Designing a nanobody against a bacterial ester cyclase

The target is a bacterial ester cyclase, or possibly one domain of it. The binding site spans a helical stretch and two neighboring loops. Nothing here is measured in a lab: the structures and the verdict on each change come from computational prediction.

Target sequence: MASVEERNKASIVRFYDEIINQGKVAVVDELMEPNFVHYGETLFPRIEGSAAIKAGVQGVINAYPDGHTTVEGLVAEGDTVVCLLSWRGTQRGPFMGIAPTGKVSTWRGISTYRFNAEGRIIERWANMDVMGQLRDLGVIPEIGPNGN

The starting binder is a 125-residue nanobody: QVQLVESGGGSVQAGGSLRLSCAASGTNLIGMVFGWFRQAPGKEREGVAALNEFFGNEYYADSVKGRFTVSLDNAKNTVYLQMNSLKPEDTALYYCAAVETYNEDLLDPKKYDYWGQGTQVTVSA

Co-folded model of the target and the binder:
Amino acid sequence: MASVEERNKASIVRFYDEIINQGKVAVVDELMEPNFVHYGETLFPRIEGSAAIKAGVQGVINAYPDGHTTVEGLVAEGDTVVCLLSWRGTQRGPFMGIAPTGKVSTWRGISTYRFNAEGRIIERWANMDVMGQLRDLGVIPEIGPNGN
Amino acid sequence: QVQLVESGGGSVQAGGSLRLSCAASGTNLIGMVFGWFRQAPGKEREGVAALNEFFGNEYYADSVKGRFTVSLDNAKNTVYLQMNSLKPEDTALYYCAAVETYNEDLLDPKKYDYWGQGTQVTVSA
């Protein structure tokens, strides 16, 4: 139903606007189930529990005080929302095991969120262009078309 | 598989300092959560400190806050526990532990999958 999908999209907009972009970490408890799961990928760890997510988000905010996510697009169907994201921030604190670089990191990503019938987020899967982030921070050499 | 090897234990007078090291090796060390645990004679293993490498979050048991500091040297894949103002009740076998999943309650030993052999710390009155 359009009302379910629109409700779910509104929750995602709140997540990025209030939590990620404004640092209102306590809003996690309004949007996510206590047993929420973020599935991990190569560098980004698997995270279990809303308390762990709050701590992780606080870590991101500490590392990137000027960090900002733009929601470029949202697609919703049933209990699922897929969002197209772009990120910009300057690394002022430790992150991914990397000491502060003072460099700007920009990346684009796709995140998928599943909702329960009550409209709370229960799981997330994402691809967040870690290669691009590592390049921006100067941790890996330039390779591919623009390097050797 | 992750391998953890502790070192730096020893004997010290109360008020002294020691620095424990935990050398980590193996595949897929990125994003790991590391914890320090201790077990005194006749007591259960308890969490001392933990570090989420990815987000940089640090956690400490109330009994060691302000005295102990956990840190990571990524170039050496080595986790440290700096122990200052040591007390006789800090006497224990100290263990390094690791896990791939970031959970609540990182001072709970049941949350960790990989363990070192332990290094003894003895604090004389």

Residues are numbered sequentially along each chain, without an antibody numbering scheme. The target's helical stretch covers roughly S50 to V60, and the loop segments run from L43 to G49 and from P94 to G97. Each variant is built from and compared with the current lead, which at first is the starting binder.

1. What does F54V do in the binder's CDR2? F54 rests against target L43, F44, P45, F95 and M96, and shares a backbone hydrogen bond with M96. The modelled interface deteriorates sharply, and the substitution is dropped. The variant has no reliable placement on the target. Valine is probably too short to span this hydrophobic patch.

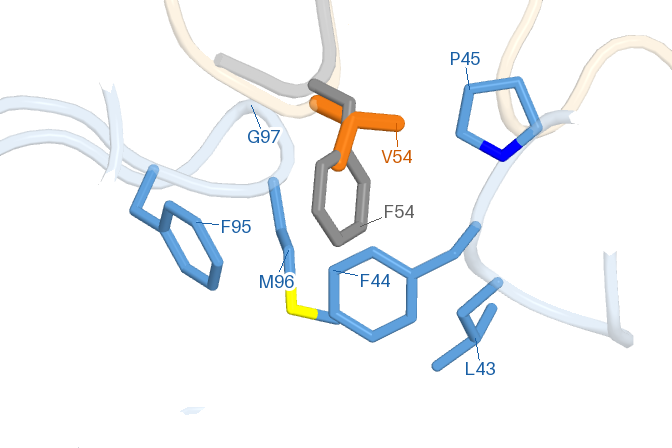
F54V near target L43, F44, P45, F95 and M96, with the old side chain gray, the new one orange and target residues blue. Here and below, any dashes link polar atoms that lie close in one sampled model; a bond that most other predictions lack is treated as absent in the text.

2. Can histidine replace tyrosine in CDR3, as Y102H? Y102 contacts target I47, A52 and A55, while its backbone hydrogen-bonds to those of R46 and E48. The variant scores below the current lead and is set aside. Its position on the target is uncertain, but a smaller, more polar ring may suit these nonpolar neighbors poorly.

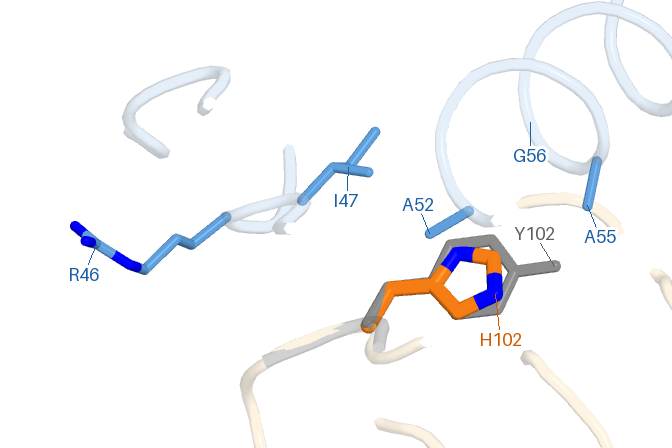
Y102H beside target R46, I47, A52 and A55.

3. How does N103R fare, one position along? Binder N103 only grazes target E48 and A52. The modelled interface improves, and this variant becomes the current lead. R103 lies against E48 and forms a salt bridge with it. Arginine's reach and positive charge likely turn a marginal contact into a useful one.

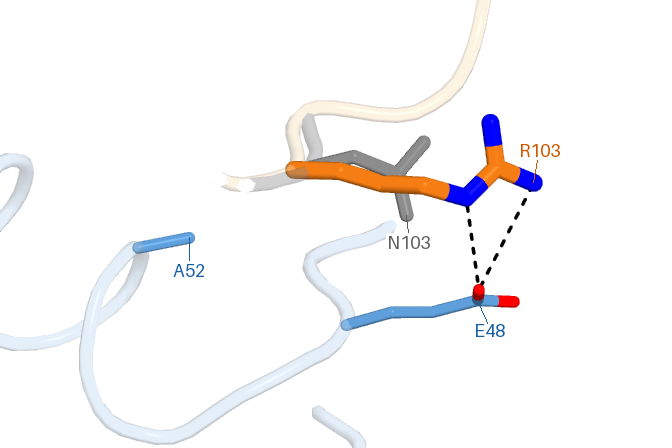
N103R with target E48 and A52.

4. What happens with F55S in CDR2? Binder F55 sits among target F44, I47, G56, V60 and F95. The substitution is predicted to be very harmful and is not kept. No dependable pose emerges. A small, polar serine would presumably leave this hydrophobic hollow unfilled.

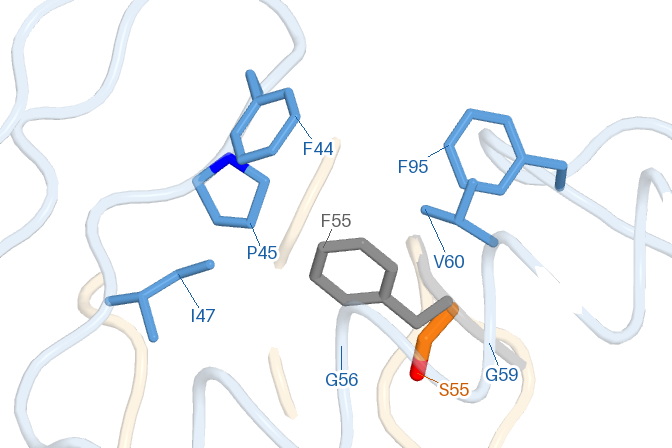
F55S laid onto the earlier design's pose, among target F44, I47, G56, V60 and F95.

5. What if both CDR2 rings change, through F54I and F55N? Together they cover the target's nonpolar surface from L43 to I47, along with G56, V60, F95 and M96. The pair is computed to be unfavorable, so the current lead stands. The nanobody docks differently, with I54 on target V71, G73 and L74, and N55 touching T70 and hydrogen-bonding to the V71 backbone. The rings may be what holds it at the original site, though their separate effects cannot be read here.

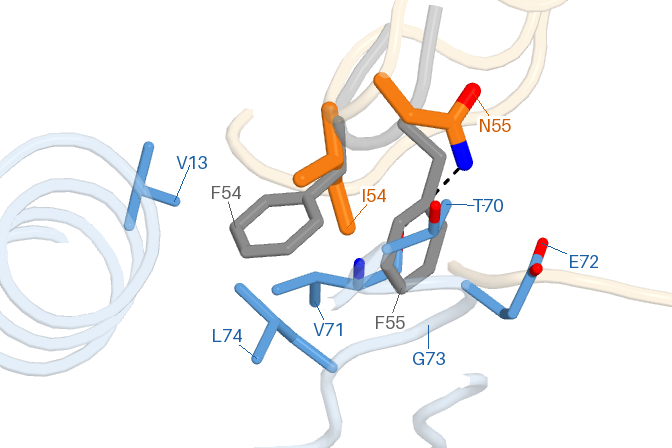
F54I and F55N near target T70, V71, G73 and L74, with the old binder laid onto the new pose.

6. What comes of adding a negative charge to CDR2 with N57D? Binder N57 just brushes target A55. This substitution is expected to hurt and is discarded. D57 touches A55 just as lightly, while binder F55 gains contact with G59 and Y102 loses A52. These small shifts do not clearly explain the result.

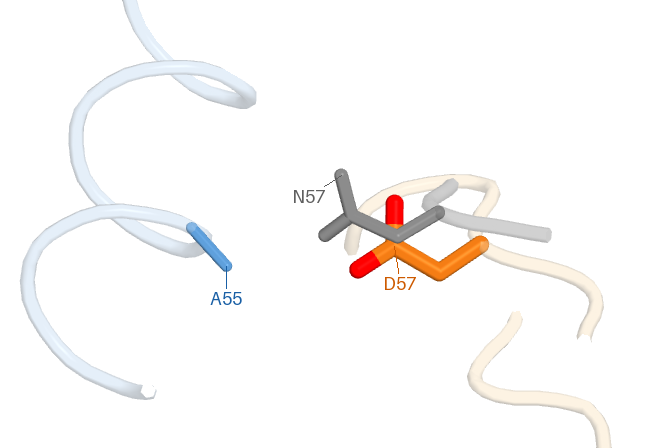
N57D next to target A55.

7. How do R103G and E104H act together in CDR3? Binder R103 holds the salt bridge to target E48, and E104 leans on A51. The variant scores far below the current lead and goes no further. It cannot be placed with confidence. Losing the charge pair and loosening the loop with glycine are plausible causes, but the histidine could also contribute.

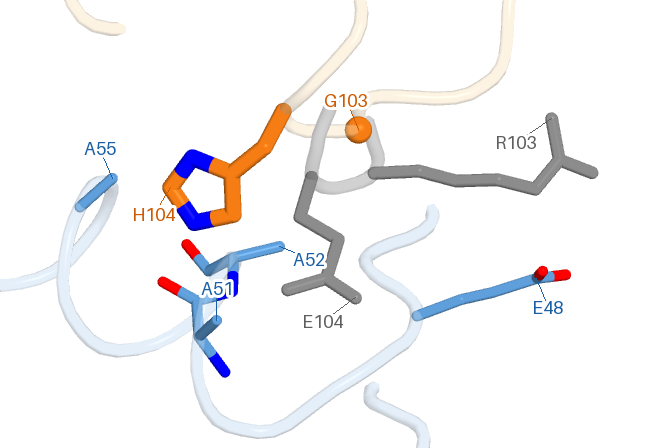
R103G and E104H near target E48, A51 and A52.

8. What is the effect of removing a hydroxyl with Y102F? Binder Y102 lies on target I47, A52 and A55, with backbone bonds to R46 and E48. The substitution is predicted to be helpful and joins the current lead. F102 keeps all the same contacts, so they do not explain the gain. Taken with the histidine variant, it suggests that this spot prefers a fully nonpolar ring.

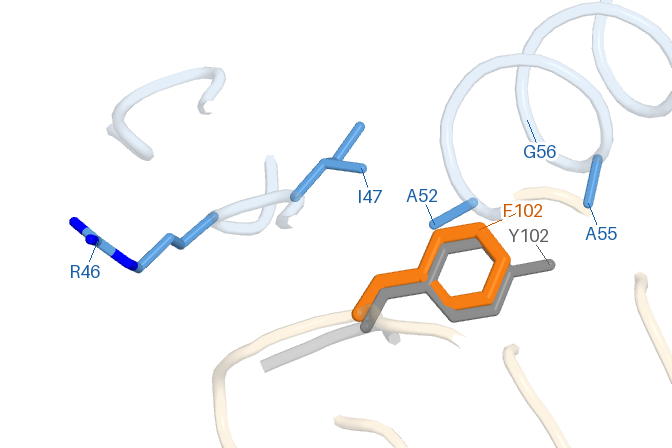
Y102F beside target R46, I47, A52 and A55.

9. Can a small nonpolar side chain serve in CDR2, as F55A? The binder's F55 ring occupies the hollow lined by target F44, I47, G56, V60 and F95. The modelled interface deteriorates severely, and F55 stays. As with serine, there is no trustworthy pose, which points to lost bulk more than to polarity.

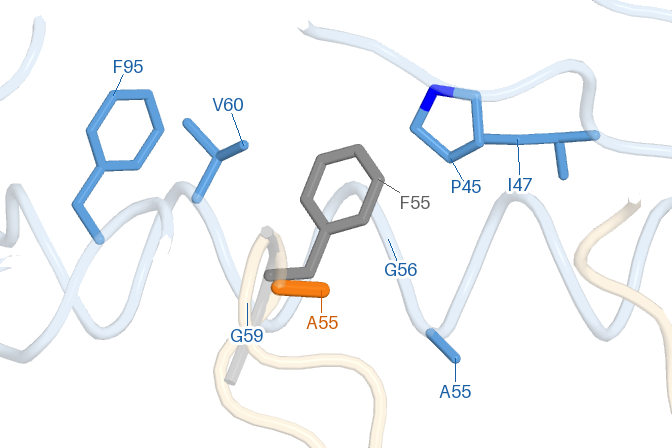
F55A with target I47, G56, V60 and F95.

10. What follows from pairing N57R with F102Y? In the current lead, N57 touches target A55 and hydrogen-bonds to its backbone, while F102 contacts I47, A52 and A55 and bonds to the R46 and E48 backbones. The combination is computed to be strongly unfavorable, and neither substitution is kept. The pose is unresolved. Tyrosine allowed docking before, so a bulky arginine crowding the helix is a suspect, though it is not tested alone.

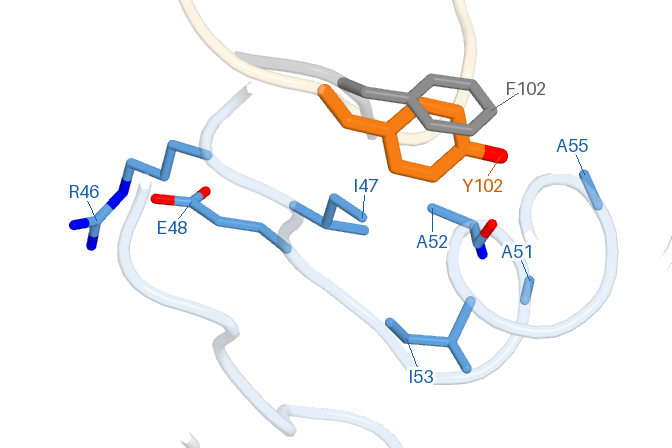
F102Y laid onto the earlier design's pose, near target R46, I47, E48, A52 and A55.

11. How does the binder respond to Y59W in CDR2 with T101I in CDR3? Y59 scarcely reaches target A55, and T101 rests on R46 and E48. This variant scores above the current lead and replaces it. Both new residues keep their predecessors' contacts, while framework N74 gains contact with target G97 and F102 loses A55. The contacts offer no clear reason, and neither substitution can be credited alone.

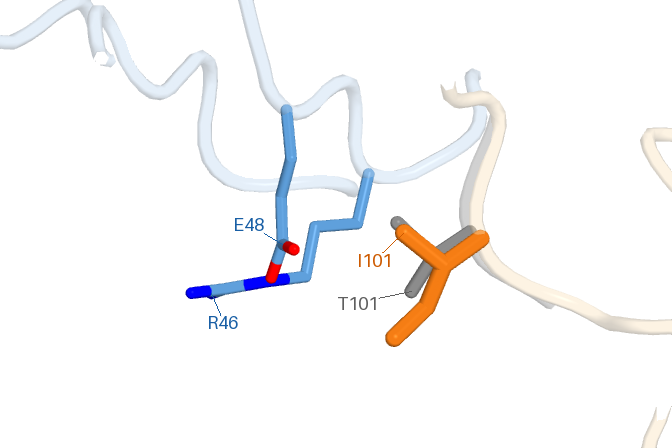
T101I against target R46 and E48.

12. What about F55Y together with E104D? Binder F55 now touches target F44, P45, I47, G56, V60 and F95, while E104 touches only A51. The modelled interface improves, and both substitutions are carried forward. Y55 keeps those neighbors except F44. D104 contacts G49 and A51, hydrogen-bonds to the backbones of A51 and A52, and makes a backbone-to-backbone bond with E48. Binder E53 and N74 stop packing against G97, as does R103 against E48. Aspartate may be capping the start of the target helix, where backbone NH groups are exposed, but this variant does not separate the two changes.

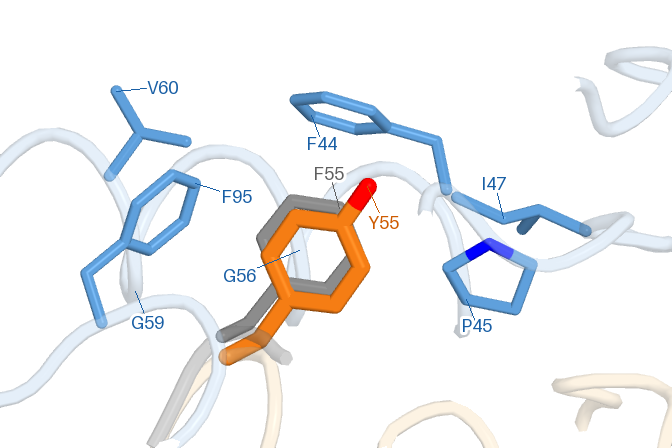
F55Y among target F44, P45, I47, G56, V60 and F95.

13. Can leucine stand in for a ring, as F54L? Binder F54 still spans target L43, F44, P45, F95 and M96. The substitution is expected to hurt, so phenylalanine remains. L54 keeps L43, F44 and M96, including the backbone bond, but misses P45 and F95. Binder Y55 trades P45 for F44. Hydrophobicity alone seems insufficient without the ring's breadth.

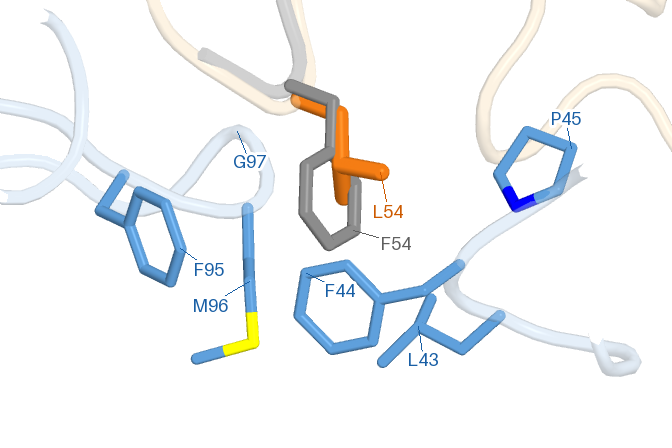
F54L with target L43, F44, P45, F95 and M96.

14. Where do G56S and the reversion I101T lead? Binder G56 in CDR2 has no consistent target contact, and I101 lies on R46 and E48. The pair is computed to be favorable, giving a new current lead. S56 reaches target P94, I30 in CDR1 gains G97, and T101 keeps the same partners. Extra contact with the P94 to G97 loop may be the reason, although the substitutions are not tested separately.

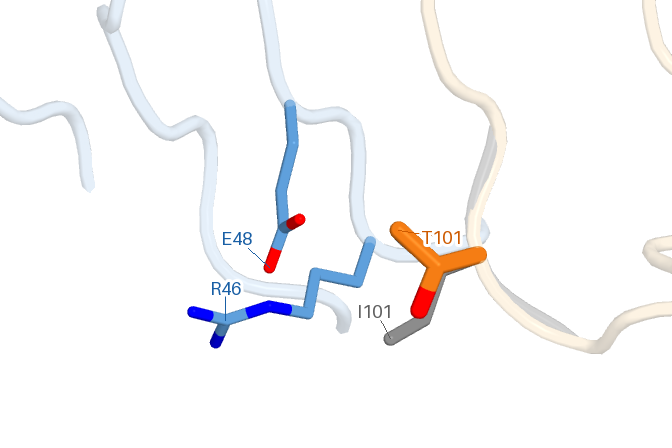
I101T against target R46 and E48.

15. What does lengthening the acid with D104E do? Binder D104 touches target G49 and A51 and hydrogen-bonds to the A51 and A52 backbones. The variant scores below the current lead, which keeps its aspartate. E104 retains only the A51 contact, though R103 settles back against E48. This single change supports the idea that the shorter acid fits the start of the helix better.

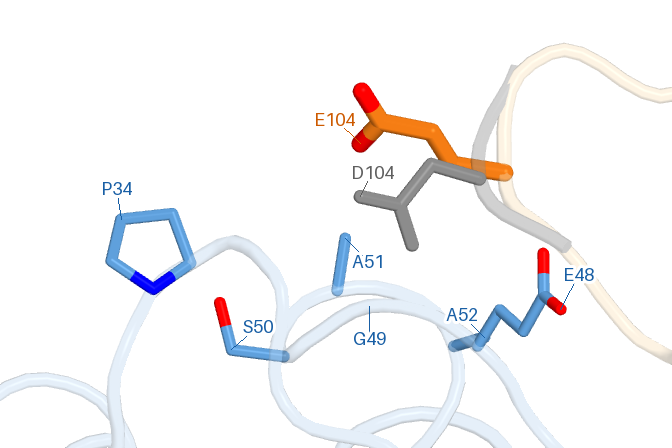
D104E near target E48, G49, A51 and A52.

The best design overall is variant 14, which carries F55Y, G56S, Y59W, Y102F, N103R and E104D. It scores far above the starting binder, and its interface is predicted with confidence.

Final sequence: QVQLVESGGGSVQAGGSLRLSCAASGTNLIGMVFGWFRQAPGKEREGVAALNEFYSNEWYADSVKGRFTVSLDNAKNTVYLQMNSLKPEDTALYYCAAVETFRDDLLDPKKYDYWGQGTQVTVSA

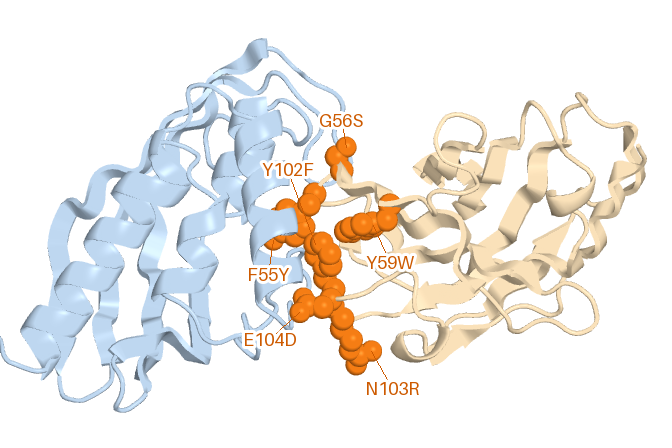
The whole final complex, with the target pale blue, the binder pale orange and side chains that differ from the start as orange spheres.

What does this target want from a binder? The predictions favor two aromatic side chains in CDR2: phenylalanine at 54 across target L43, F44, P45, F95 and M96, and phenylalanine or tyrosine at 55 against I47, G56, V60 and F95. In CDR3 they favor phenylalanine at 102, with its backbone paired to R46 and E48, arginine at 103 for the E48 salt bridge, and aspartate at 104 for the backbone of A51 and A52. Position 101 accommodates threonine or isoleucine, while S56 and W59 are supported only in combination with other changes.

The predictions argue against aliphatic residues at binder position 54, small residues at 55, histidine at 102 and glutamate in place of D104. Asparagine is the safer choice at 57, where both variants carrying a charge score below their lead, one of them alongside a second substitution.